# Mutating a nanobody against ribosomal protein L7

The target, 50S ribosomal protein L7 from Thermus: MAKHVPIRMCVACRKRRPKGELLRILLMPEGFRLDPTGKLPGRGAYVCPDNPECWTEKKLRRFAGARARALSEALVTLLGGTDGQNTHLPAG

The starting nanobody (VHH): QLQLVESGGGLVQAGGSMRLSCAASRNIDDYLIGWHRQAPGKQRELVAKILGRFPFYADSVKGRFTISRDNTKNTVYLQMNSLKVEDTAVYYCAAKDANSTKSYWGQGTQVTVSS

Computed backbone of the complex, before any changes:
Amino acid sequence: MAKHVPIRMCVACRKRRPKGELLRILLMPEGFRLDPTGKLPGRGAYVCPDNPECWTEKKLRRFAGARARALSEALVTLLGGTDGQNTHLPAG
Amino acid sequence: QLQLVESGGGLVQAGGSMRLSCAASRNIDDYLIGWHRQAPGKQRELVAKILGRFPFYADSVKGRFTISRDNTKNTVYLQMNSLKVEDTAVYYCAAKDANSTKSYWGQGTQVTVSS
């Protein structure tokens, strides 16, 4: 059977999930890129897009080091938002 | 420059359904696309958003609204079912590049739900 579902681990909570359920991140020496389509070349890491605890600086520090705060802010900006909490996402 | 054009709004009875469209002037695969709404006298609020294939919904619309995208048409849809008078608002499409601070907004489409 050619069917298989690649499994990856979230860098924040360490749960194993199908790769398609995770948001791909590429770390670079000076930054990072979010790769929502999964099409960018390179070795990627993965984070849960549906669990706000996975986007905190603390949970991301081992993975991202000095970049953890910026990554946390980017993830919260892009993935956060509920009724009445994030009325400006995207900023407008 | 990215331009966004909303369509599909109008008048509908409570309990009814309506589909909104947001057409983009170019490829939006790496954009966070969202629907926001603003009722008279209220602050603009997020309704639904989609990044890649990951949809997110405000609690007030979960189970009633569905966001989706058509990659071949650079278009994002909001299917609104079981509409309530409280859903009456101007609905705006917004786009934000996942890796930059650039944001783009449409001009909005009115949705009016009558009882």

Numbering runs sequentially along each chain, not by an antibody scheme. Residues belong to the nanobody unless marked as the target's.

The starting nanobody reached target G20 to L23, R33 to P36, P49 and L78 to G80 with its binding loops, the CDRs, while framework H36 rested on target L89. This site offered both hydrophobic side chains and backbone groups open to hydrogen bonding.

All structures and binding outcomes described here were computed, not measured. Each mutant was built on and compared with the parent, the best design up to that point.

## D30A/N99T

In CDR1, D30 sat near the like charge of target D35. In CDR3, N99 lay against target R33 and L34 and hydrogen-bonded to the latter's backbone. The mutant came out behind in the prediction. A30 only grazed target P36 and T37, and T99 made no lasting contact. Losing the asparagine's bond may have outweighed any relief of repulsion.

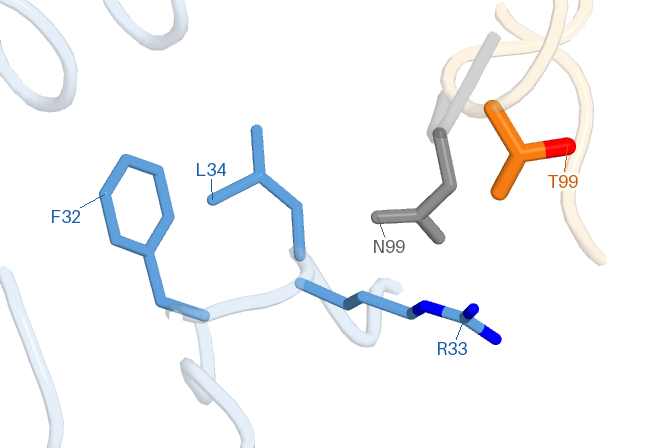
N99T beside target F32, R33 and L34, with the old side chain gray, the new one orange and target residues blue. In every panel, a dashed line is a polar contact in that particular model; the discussion ignores those that don't recur across predictions.

## K96V/N99W

Both mutations fell in CDR3, where K96 leaned on target L78 and N99 bonded to target L34. The prediction put this pair far behind the parent. The nanobody could not be placed reliably, leaving no contacts to interpret. Tryptophan may have been too bulky, though the valine could also have contributed.

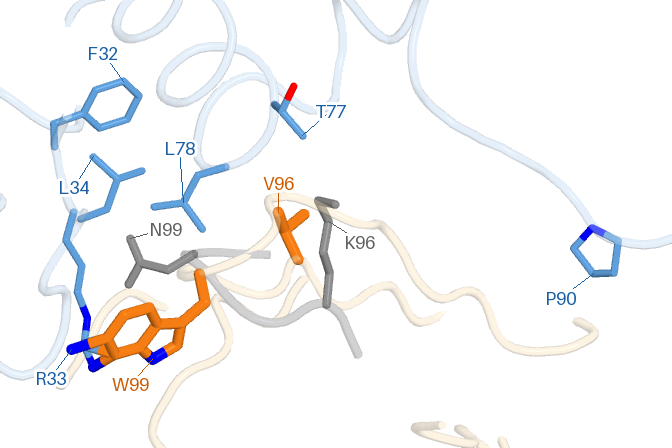
K96V/N99W with target R33, L34, T77 and L78.

## K49N/F54S

In CDR2, K49 hydrogen-bonded to the backbone of target L78 to G80, and F54 covered target G20 to L22 and P49. This mutant fell behind in the prediction. The pose shifted, N49 lost steady contact, and S54 held only target E21, bonding to its backbone. The smaller side chains probably left too much surface uncovered.

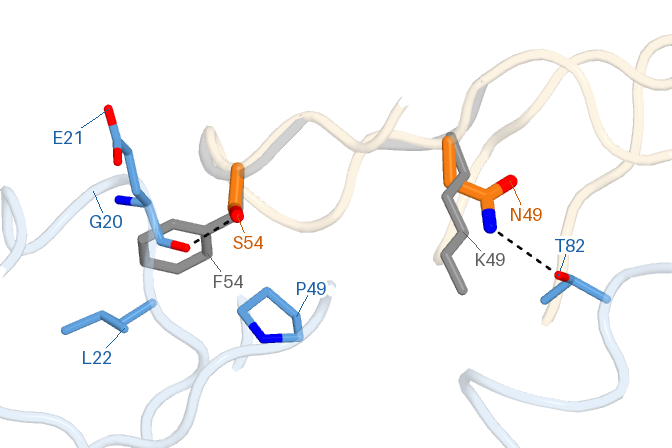
K49N/F54S near target G20 to L22, P49 and T82, with the old binder laid onto the new pose.

## A58F

A58 in CDR2 only brushed target D83. With phenylalanine there, the design came out behind in the prediction. The ring reached target Q85, but the nanobody moved, K49 lost its bond to target G80, and N99 left target R33. The new contact apparently cost more than it supplied.

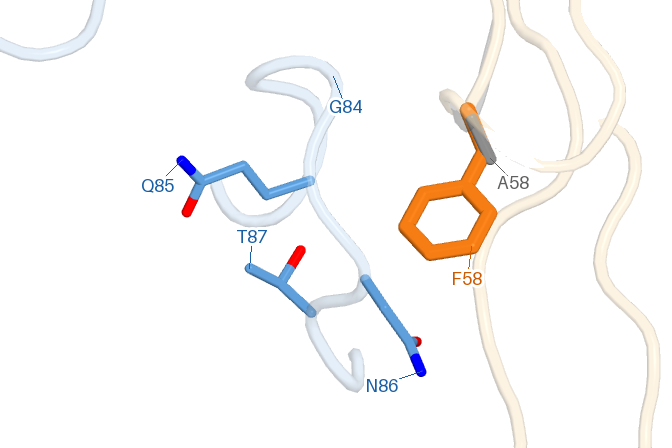
A58F near target G84 to T87, with the old binder superposed on the new pose.

## D30Y

Tyrosine replaced the aspartate beside target D35. Mutant and parent finished about level in the prediction, and the parent was kept. Y30 lay against target P36, T37 and L40. The contacts do not explain why added packing and the removal of a like charge brought no gain.

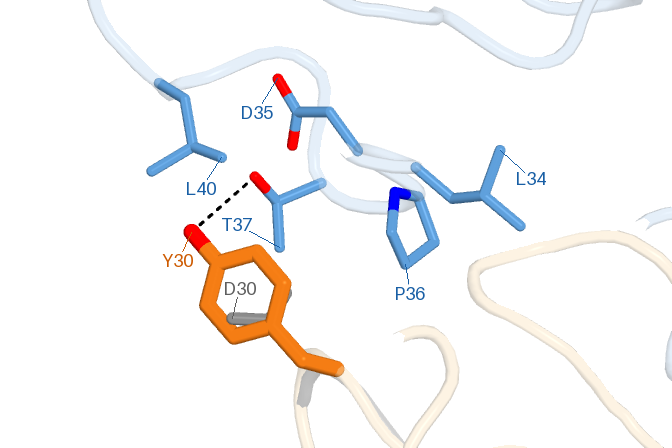
D30Y with target L34 to T37 and L40.

## D29Y/A58R

D29 in CDR1 skimmed target P36, T37 and K39, as A58 did target D83. The pair trailed the parent in the prediction. Y29 settled against target T37 and K39, while R58 found no stable partner. Removing an acid near a target lysine may have hurt, but neither mutation was tested alone.

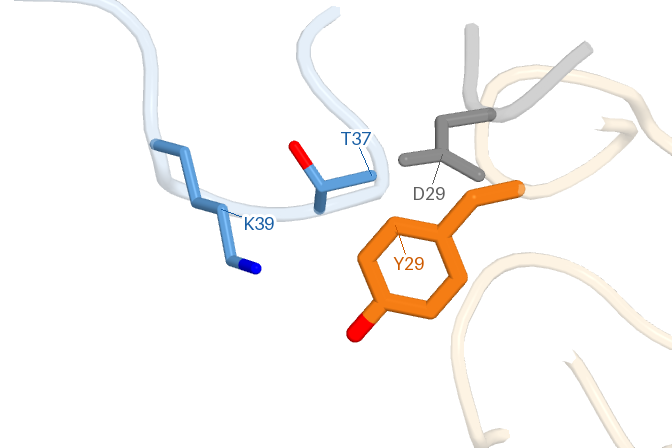
D29Y beside target T37 and K39.

## R53S

R53 in CDR2 touched target G20 and bonded to its backbone. The prediction was roughly a tie, so the parent stayed. S53 hardly reached target G20, and K49 lost its bonds to target L78 and G80, while K96 gained one to target T77. The arginine seemed dispensable.

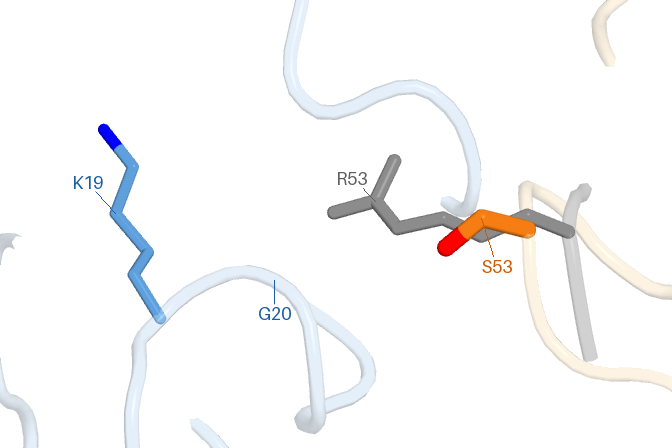
R53S beside target K19 and G20.

## A98F/S103M

In CDR3, A98 nestled against target P36 and L78, whereas S103 had no regular contact. The mutant came out far behind in the prediction, with no dependable binding pose. A phenyl ring probably did not fit where a methyl group had, although the methionine's part is unknown.

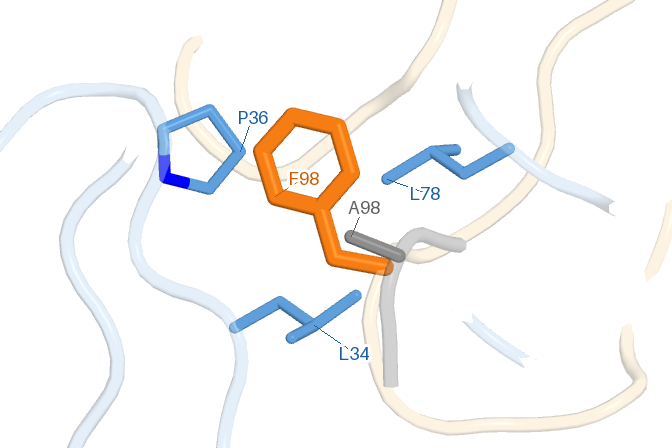
A98F among target L34, P36 and L78.

## F54N

Asparagine replaced the ring that spanned target G20 to L22 and P49. In the prediction, this left the design behind. N54 touched only target E21, bonding to its backbone, and in the shifted pose K49 lost its bonds to target L78 and G80. A polar contact seemed a poor substitute for broad aromatic packing.

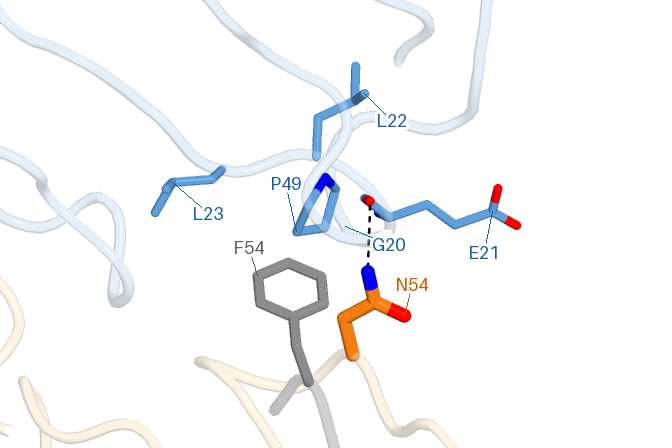
F54N with target G20 to L23 and P49.

## L32P/S103T

L32 in CDR1 pressed on target L78, and S103 had no steady partner. The prediction placed the mutant far behind, and no reliable pose emerged. Proline may have removed hydrophobic contact and distorted the backbone, but its effect was not separated from the threonine's.

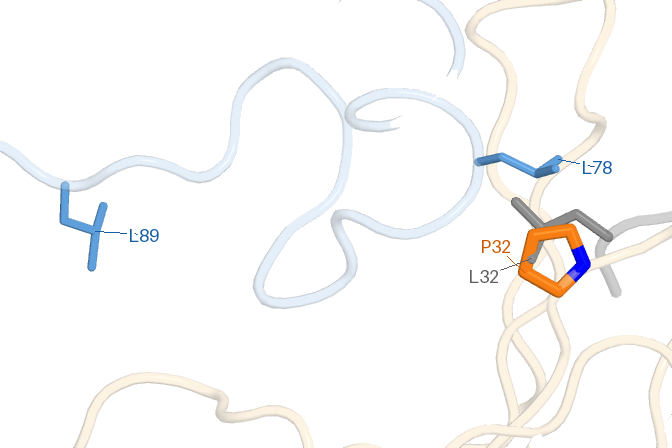
L32P with target L78 and L89.

## F54Y/S103T

This mutant added a hydroxyl to the ring over target G20 to L22 and P49, and again changed the unengaged S103. It came out behind in the prediction. The pose shifted, Y54 kept only target E21, and T103 remained unengaged. As with serine and asparagine, a polar group at position 54 may have suited this patch poorly.

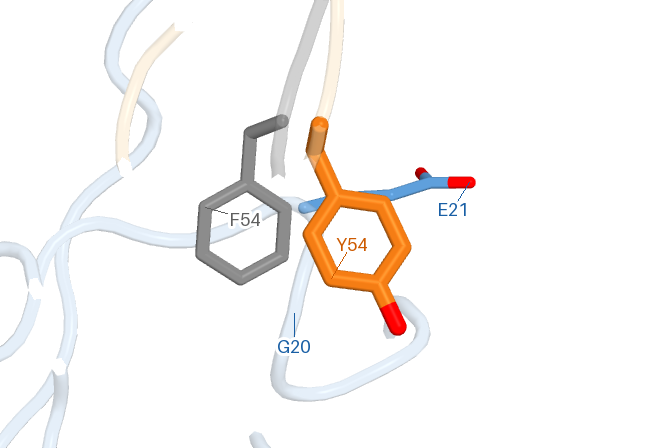
F54Y near target G20 and E21, with the old binder laid onto the new pose.

## K49N/R53Q

Amides replaced K49, which bonded to target L78 to G80, and R53, which bonded to target G20. The mutant drew about level in the prediction and was not kept. N49 lost steady contact and Q53 merely grazed the target, but D29 met target T37 and D30 formed a salt bridge with target R33. These gains may have offset the losses.

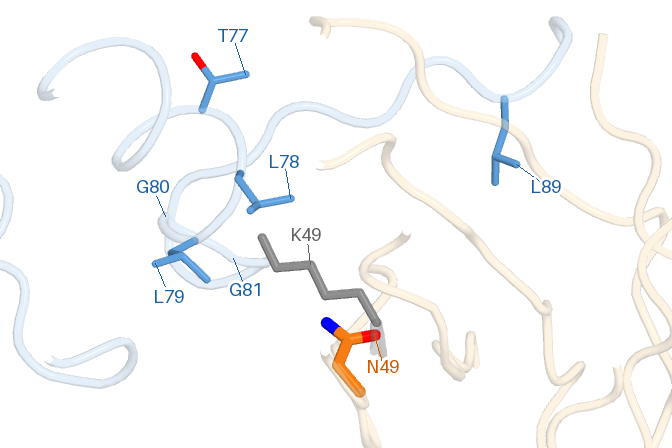
K49N with target T77 to G81 and L89.

## D30T/L32F

D30 lay near target D35, and L32 against target L78. Changing both put the design behind in the prediction. T30 made only glancing contact, while F32 covered target L78 and L79. The pose shifted and K49 lost its bonds to target L78 and G80, perhaps because the ring needed more room.

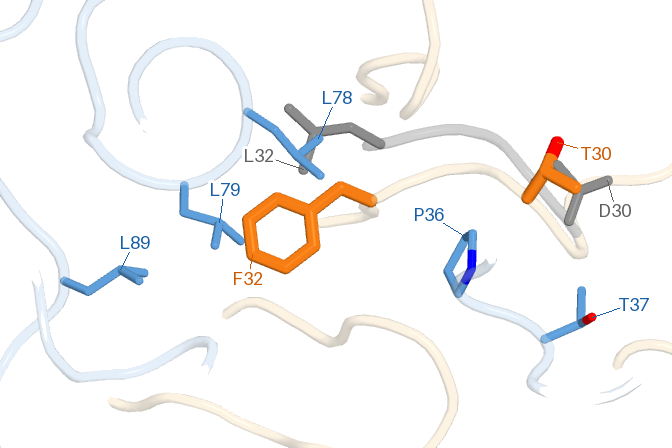
D30T/L32F with target P36, T37, L78, L79 and L89.

## K49N/K96I

Both lysines contacted target L78, K49 by a hydrogen bond to its backbone and K96 by packing. The mutant finished behind in the prediction. I96 preserved the packing, but N49 held nothing steadily. Since K49N had been tolerated alongside R53Q, a branched, uncharged residue at 96 may have contributed to the loss.

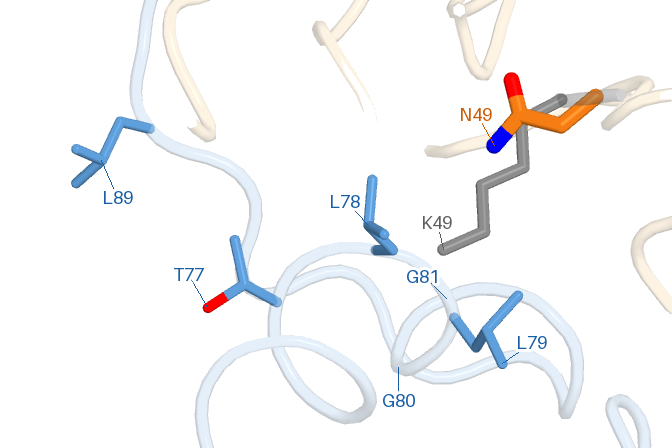
K49N beside target T77 to G81 and L89.

## N99I

N99, which touched target R33 and bonded to the backbone of target L34, was changed alone. The result was far behind in the prediction, without a trustworthy pose. Isoleucine's side chain cannot hydrogen-bond. Together with the threonine and tryptophan mutants, this suggested a need for asparagine's particular shape and amide group.

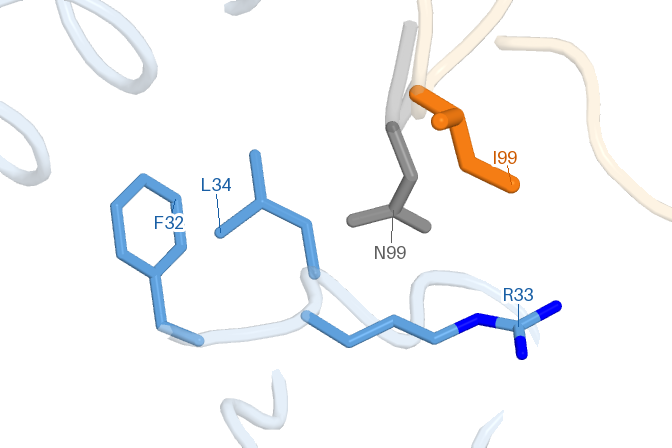
N99I beside target F32, R33 and L34.

## T101L

T101 in CDR3 had no lasting contact with the target. The mutant came out far ahead in the prediction and became the parent. L101 joined the residues around target L78. Elsewhere, D29 settled on target T37, and F56 moved from target P49 to G81. The longer, nonpolar side chain probably helped by burying more of the target leucine.

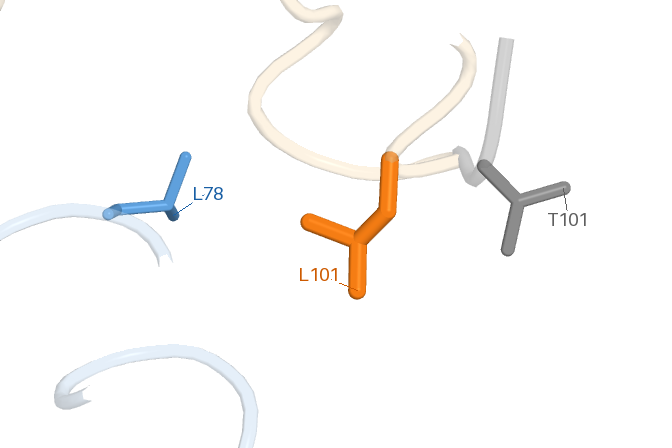
T101L beside target L78.

## G52D/F56Y

In CDR2 of the parent carrying T101L, G52 skimmed target P36 and F56 rested on target G81. The prediction put this mutant ahead, and both mutations were kept. D52 lay against target P36 and T37, and Y56 stayed on target G81.

In the shifted pose, K49 bonded to the backbone of target T77, and R53 to that of target G20 and L22, while F54 left target G20 and K96 left target L78. The added packing and backbone bonds may explain the gain, which cannot be assigned to either mutation alone.

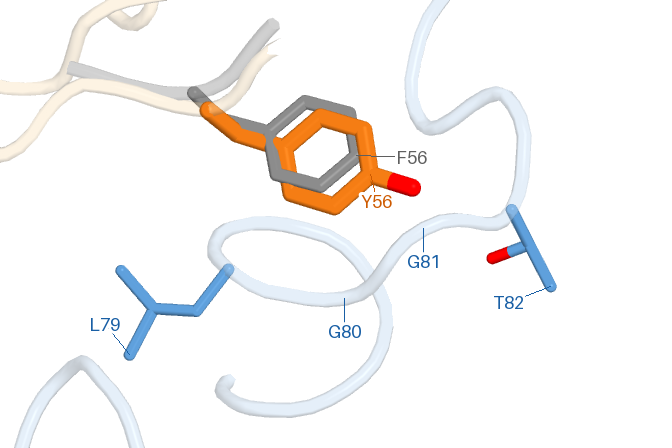
F56Y with target L79 to T82.

## The final design

The best design carried G52D/F56Y/T101L: QLQLVESGGGLVQAGGSMRLSCAASRNIDDYLIGWHRQAPGKQRELVAKILDRFPYYADSVKGRFTISRDNTKNTVYLQMNSLKVEDTAVYYCAAKDANSLKSYWGQGTQVTVSS

It came out far ahead of the starting nanobody in the prediction, with a confidently modelled interface. In that model, D29 formed a salt bridge with target K39, while K96 and the framework residues H36 and W105 engaged the target loop from D83 to N86.

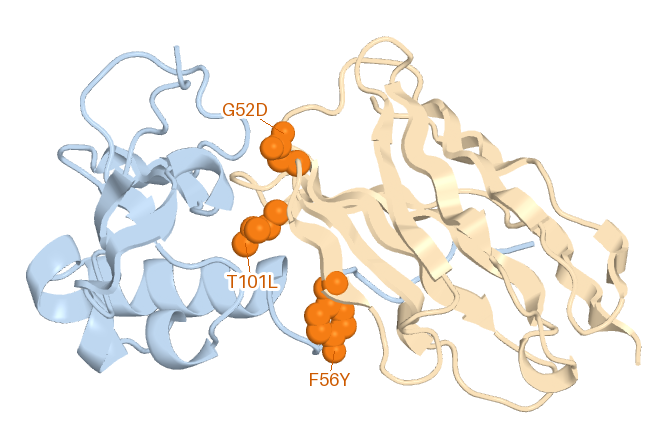
The final complex, with the target pale blue, the nanobody pale orange and the side chains of G52D/F56Y/T101L as orange spheres.

## What this target wants from a binder

The predictions favored hydrophobic cover for target L78, supplied by leucines at 32 and 101, with T101L the only gain traced to a single mutation. They also favored phenylalanine at 54 over target E21 to L23 and P49, and asparagine at 99 to bond with the backbone of target L34. Aspartate at 52 and tyrosine at 56 were favored as a pair. K49 and R53 reached target backbone groups, although both could be replaced in some settings, and position 30 tolerated tyrosine.

The predictions argued against replacing N99, making position 54 polar or enlarging A58. Proline or phenylalanine at 32, branched residues at 96 and a ring at 98 were also disfavored, though only as parts of double mutants. New contacts alone did not ensure better predicted binding, especially when existing ones were lost in exchange.